The surface that concerns us today is a mostly helical patch on the ribonuclease VapC from Actinomycetota, where leucines and a tryptophan lie among arginines, glutamines and acidic residues. An 84-residue minibinder covered it with its first and third helices.

Here is the target: MIGYLDTSAFVPLLVEEPSSRACRRFWDDADAVVSSRMLYVETAAALAQAHRMARLDDSGYASSRRLLDQLWPQIEVSEVDEPLILRAAELTDSLALRGYDAVHCASAEQLEDTDLVAASGDKRLLEAWRALGVATFDTNAPESAA

And here is the starting binder: MSREERRREYRRQQRRLRTLSIWLLQLLRRARGGNRREIERFRAKMEAFEAWVERNGGADPEAFEEFVEEFWRFSDRIEEREAR

Every structure and outcome that follows was computed, so take them as plausible estimates rather than measurements. Each step was built on, and compared with, the best design so far, which I will call the reference.

## Step 1: position 20

We began in helix 1 with p.Leu20Thr, at a leucine that grazed target Asp28. Predicted binding was reduced, so leucine stayed. Threonine made the same faint contact, but binder Glu79 lost its salt bridge to target Arg24, suggesting an indirect cost.

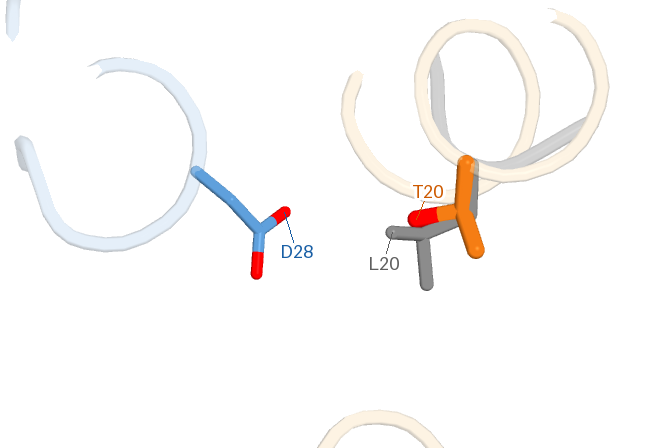
Here is p.Leu20Thr beside Asp28, with the old side chain gray, the new one orange and the target blue. Only one of the repeated predictions is pictured each time, with dashes for its possible hydrogen bonds; only those that persist from model to model count as bonds in the text.

## Step 2: position 23

Next came p.Trp23Phe, where the helix 1 tryptophan lay against target Leu13, Arg24, Trp27 and Leu71. This improved predicted binding and became the reference. Phenylalanine gave up Leu71 but kept the others, so the smaller ring perhaps fitted this largely nonpolar spot more comfortably.

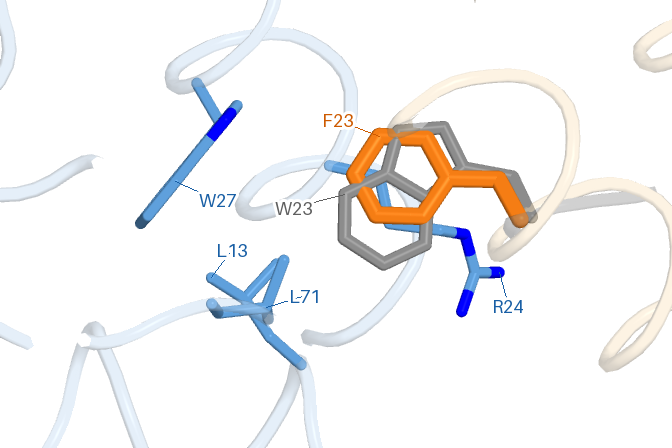
We see p.Trp23Phe among target Leu13, Arg24, Trp27 and Leu71.

## Step 3: position 26

The mutation p.Gln26Glu replaced a helix 1 glutamine that touched target Leu67 and hydrogen-bonded to the backbone of Leu13. Predicted binding was essentially unchanged, and the reference stood. Glutamate still met Leu67 but could not donate that hydrogen bond, which apparently mattered little.

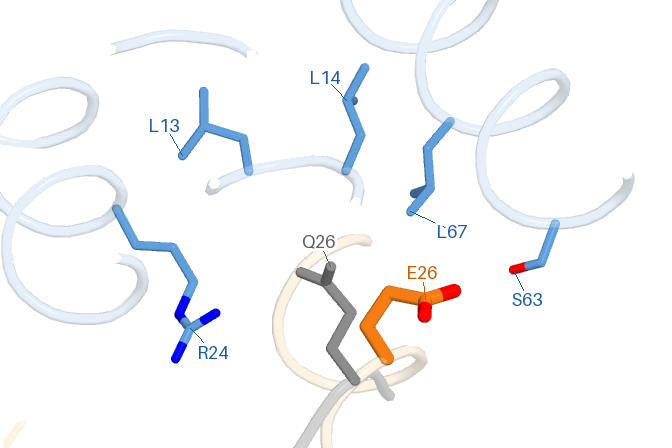
This is p.Gln26Glu near target Leu13 and Leu67.

## Step 4: position 80

Over in helix 3, p.Glu80Asp shortened a side chain with no lasting target contact. Predicted binding improved, and we carried the mutation forward. Aspartate formed a salt bridge with target Arg21, presumably because the shorter chain held its charge in a better place.

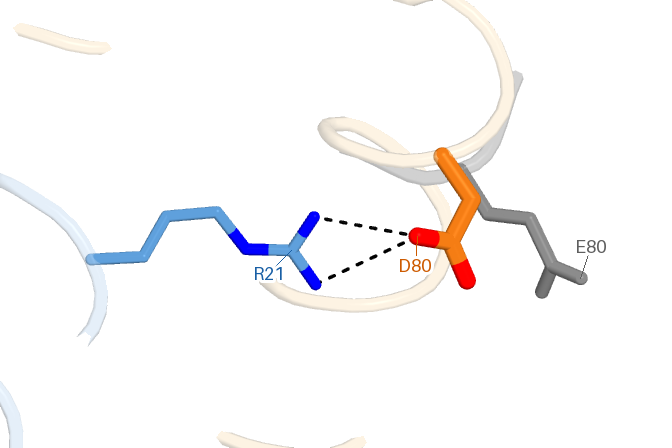
Target Arg21 is shown with p.Glu80Asp.

## Step 5: position 79

Next door, p.Glu79Ala removed a glutamate that rested on target Arg21 and paired with Arg24, though near the like-charged Glu16. With predicted binding reduced, the mutation was dropped. Alanine merely brushed Arg21, and losing the salt bridge probably outweighed any relief from repulsion.

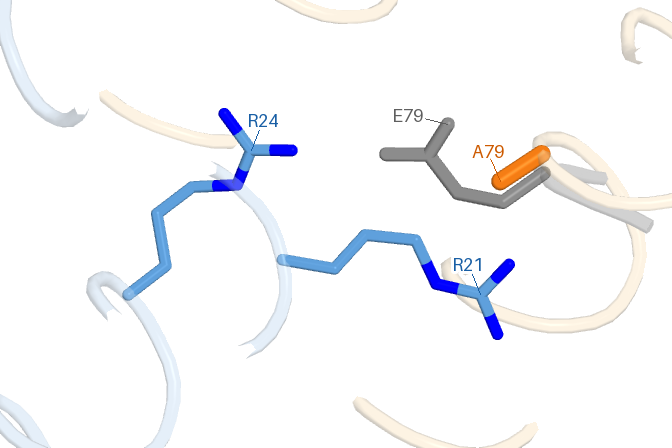
Here p.Glu79Ala appears with target Arg21 and Arg24.

## Step 6: positions 23 and 80

In p.Phe23Tyr + p.Asp80Glu, the ring against target Leu13, Arg24 and Trp27 gained a hydroxyl, and the acid paired with target Arg21 grew longer. Predicted binding was sharply reduced, and neither was kept. Tyrosine retained only Arg24, while the Arg21 bridge from position 80 vanished. A hydroxyl may sit badly among nonpolar neighbours, but its share of the loss was not isolated.

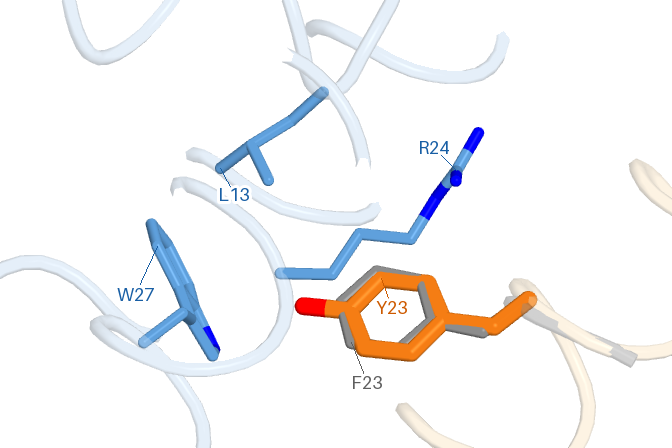
This view shows p.Phe23Tyr with target Leu13, Arg24 and Trp27.

## Step 7: position 12

Back in helix 1, p.Arg12Lys changed an arginine that only just reached target Asp31. Predicted binding stayed about level, so arginine remained. Lysine did form a salt bridge with Asp31, but such pairs may earn little when water competes for both charges.

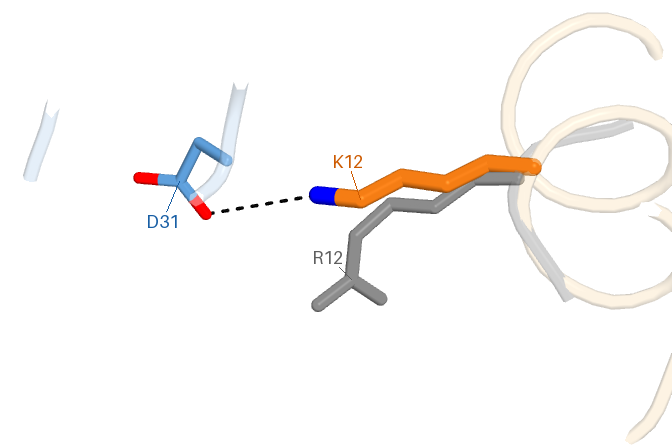
We see p.Arg12Lys beside target Asp31.

## Step 8: positions 15 and 19

Then came p.Arg15Glu + p.Thr19Ser, both in helix 1. The arginine had leaned on target Gln74, while the threonine hydrogen-bonded to Gln74 and touched Trp27. Predicted binding improved, and both entered the reference.

Binder Glu15 kept contact with Gln74 and added a hydrogen bond through its own backbone, whereas Ser19 only skimmed the target. Meanwhile, binder Arg12 bonded to the backbone of target Ala30 and Asp31, and binder Ile22 reached target Leu71, although binder Arg16 lost its bond to the backbone of target Asp28. The helix may have settled differently, and we cannot credit either mutation alone.

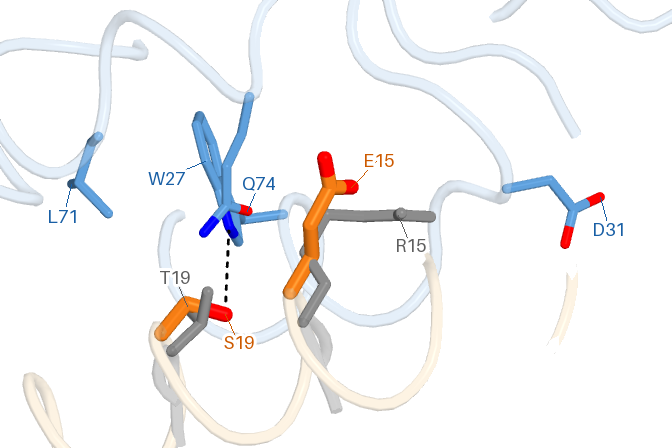
Here are p.Arg15Glu + p.Thr19Ser with target Trp27, Asp31, Leu71 and Gln74.

## Step 9: position 18

With p.Arg18Tyr, a helix 1 arginine in glancing contact with target Gln74 became aromatic. The result was practically unchanged predicted binding, and the same reference. Tyrosine lay against target Gln70 and hydrogen-bonded to it, so added contacts evidently need not bring a gain.

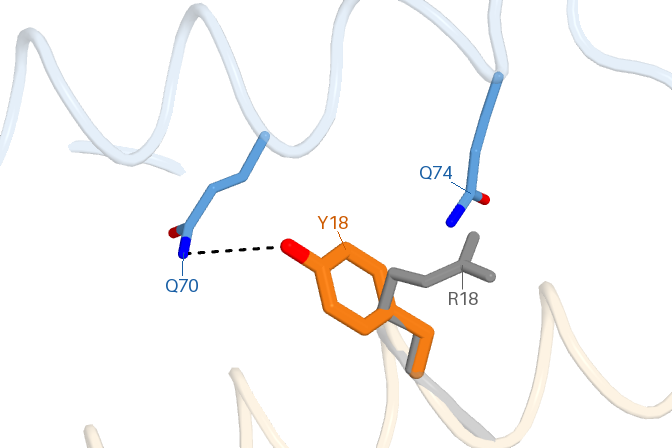
Target Gln70 and Gln74 accompany p.Arg18Tyr.

## Step 10: position 81

The mutation p.Arg81Glu reversed a helix 3 charge that had no steady target partner. Predicted binding hardly moved, and arginine stayed. Glutamate found no partner either, which likely explains the indifference.

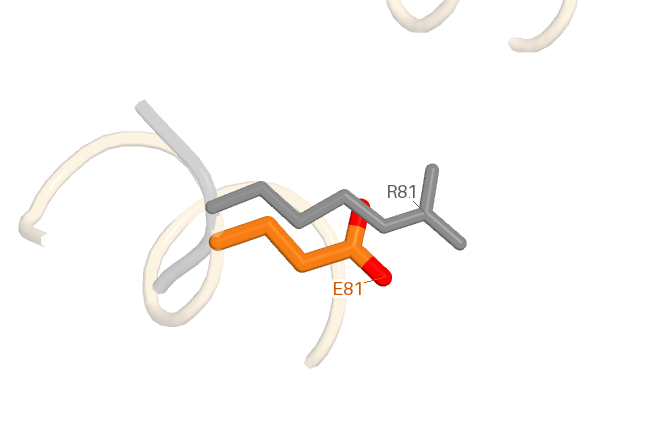
This is p.Arg81Glu, with no target residue close enough to draw.

## Step 11: positions 18 and 26

In p.Arg18Tyr + p.Gln26Glu, the old residues had respectively grazed target Gln74 and bonded to the backbone of target Leu13. The pair left predicted binding much the same and was set aside. Tyrosine met target Gln70 and glutamate met Leu67, apparently as neutral together as they had been apart.

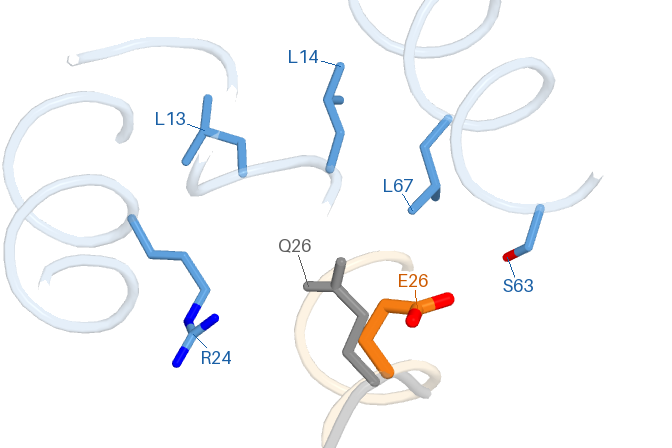
The view shows p.Gln26Glu beside target Leu13 and Leu67.

## Step 12: positions 18 and 35

Next, p.Arg18Tyr + p.Asn35His changed that same arginine near target Gln74, along with a helix 2 asparagine lacking steady target contact. Predicted binding was effectively unchanged, and neither was adopted. Tyrosine again rested on target Gln70, while histidine seemed to lie outside the interface.

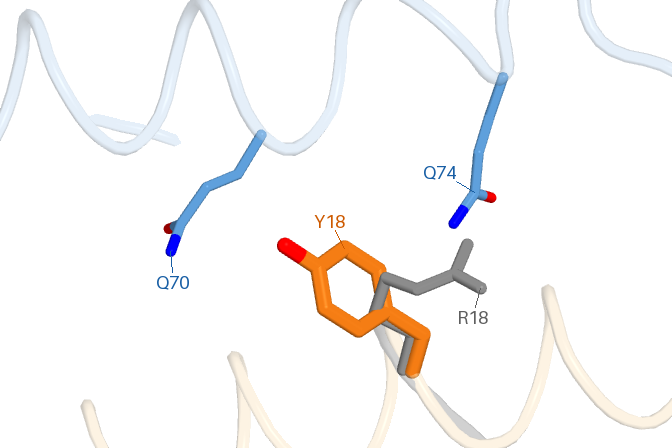
We see p.Arg18Tyr near target Gln70 and Gln74.

## Step 13: positions 29 and 79

The pair p.Arg29Pro + p.Glu79Asp altered a helix 1 arginine that brushed target Ser63, and the glutamate that touched target Arg21 and bridged to Arg24. It reduced predicted binding and was discarded. Proline made no lasting contact, and aspartate kept Arg21 but lost the bridge. The acid's shorter reach, proline's tendency to disrupt helices, or both could be responsible.

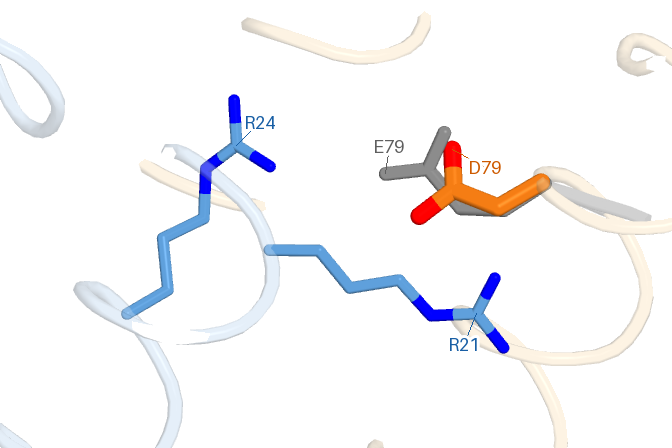
Here is p.Glu79Asp with target Arg21 and Arg24.

## Step 14: positions 29 and 63

With p.Arg29Lys + p.Ala63Glu, we revisited the arginine near target Ser63 and changed a helix 3 alanine that had no stable target contact. Predicted binding held roughly steady, as did the reference. Neither new residue engaged the target, suggesting that both positions were peripheral.

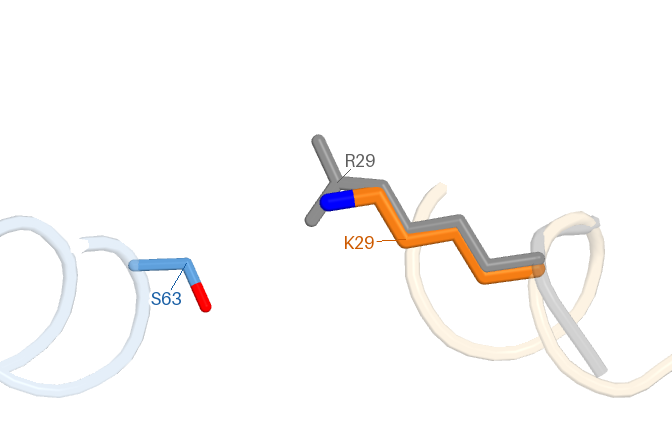
Target Ser63 is drawn beside p.Arg29Lys.

## Step 15: positions 26 and 30

In helix 1, p.Gln26His + p.Arg30Asn replaced the glutamine bonded to target Leu13 and an arginine salt-bridged to target Glu16. Predicted binding was reduced, so both originals stayed. Histidine preserved the backbone bond and touched target Leu67, but asparagine scarcely reached Glu16. The lost bridge is the likelier cause, though it was not tested alone.

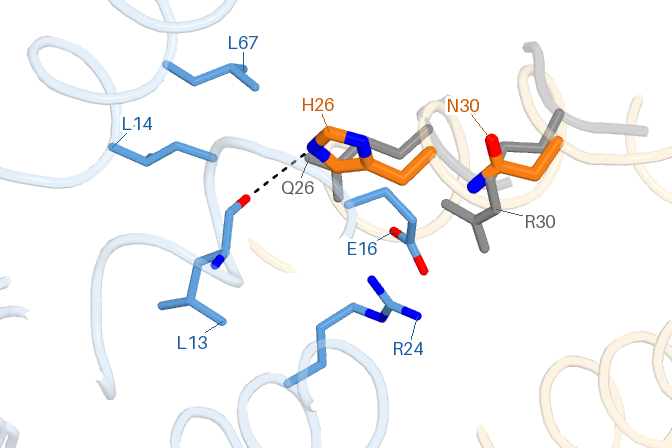
This shows p.Gln26His + p.Arg30Asn near target Leu13, Glu16 and Leu67.

## Step 16: positions 23 and 30

Then p.Phe23Trp + p.Arg30His changed the ring against target Leu13, Arg24 and Trp27, and the arginine paired with target Glu16. A large reduction in predicted binding ruled the pair out. Tryptophan regained target Leu71, histidine touched Glu16 without a salt bridge, and binder Glu15 let go of target Gln74. Undoing step 2 probably compounded the loss of the charge pair.

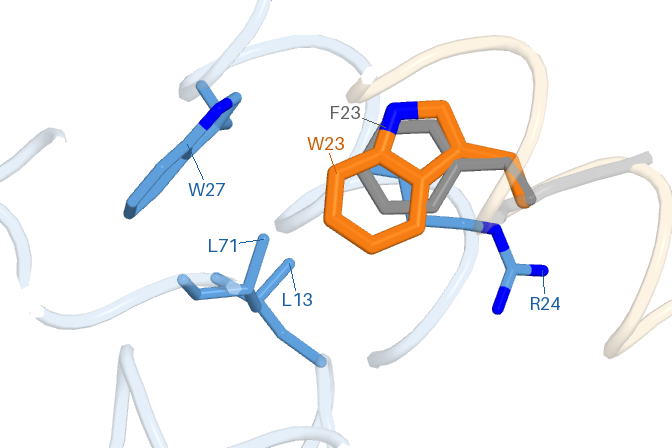
Here p.Phe23Trp sits among target Leu13, Arg24, Trp27 and Leu71.

## Step 17: position 72

In helix 3, p.Trp72Tyr replaced a tryptophan that spanned target Arg24, Arg25 and Asp28 and hydrogen-bonded to Asp28. Predicted binding was greatly reduced, and tryptophan stayed. Tyrosine still touched Arg25 and Asp28 but lost Arg24 and the hydrogen bond, suggesting that the site suited the broad indole and its NH donor.

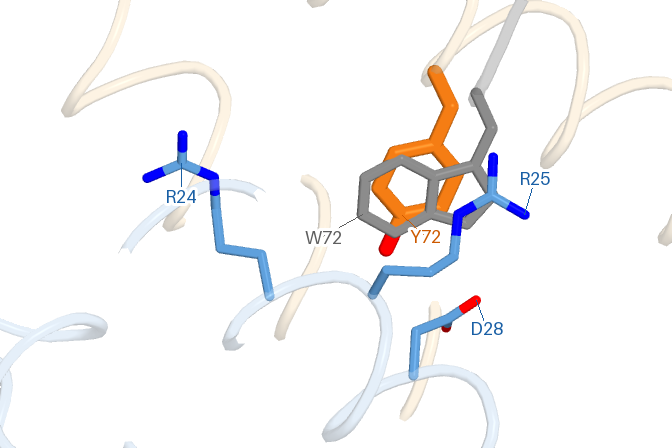
We see p.Trp72Tyr against target Arg24, Arg25 and Asp28.

## What this surface wants

The best design was the reference from step 8, carrying p.Arg15Glu + p.Thr19Ser + p.Trp23Phe + p.Glu80Asp. Its predicted binding was greatly improved over the start, and its interface was modelled with confidence.

Here is its sequence: MSREERRREYRRQQERLRSLSIFLLQLLRRARGGNRREIERFRAKMEAFEAWVERNGGADPEAFEEFVEEFWRFSDRIEDREAR

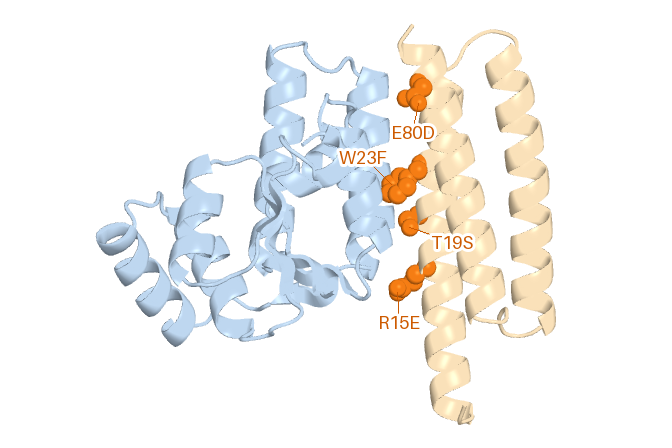
The whole complex shows the target in pale blue, the binder in pale orange and the mutated side chains as orange spheres.

So what did the predictions favor? They favored particular aromatic rings: binder Phe23 against target Leu13, Arg24 and Trp27, and binder Trp72 across target Arg24, Arg25 and Asp28. Around these they favored complementary charges of suitable reach, with binder Arg30, Glu79 and Asp80 meeting target Glu16, Arg24 and Arg21, respectively. In helix 1, they preferred leucine at 20, and Glu15 with Ser19 as a pair. Binder Arg16, Ile22 and Asp76 also lined the interface but were never varied, while positions 12, 18, 26 and 81 tolerated the single mutations tried.

The predictions argued against tyrosine at binder position 72, tryptophan at 23, threonine at 20 and alanine at 79. Less certainly, since each came with another mutation, they also disfavored tyrosine at 23, proline at 29, aspartate at 79 and giving up the arginine at 30.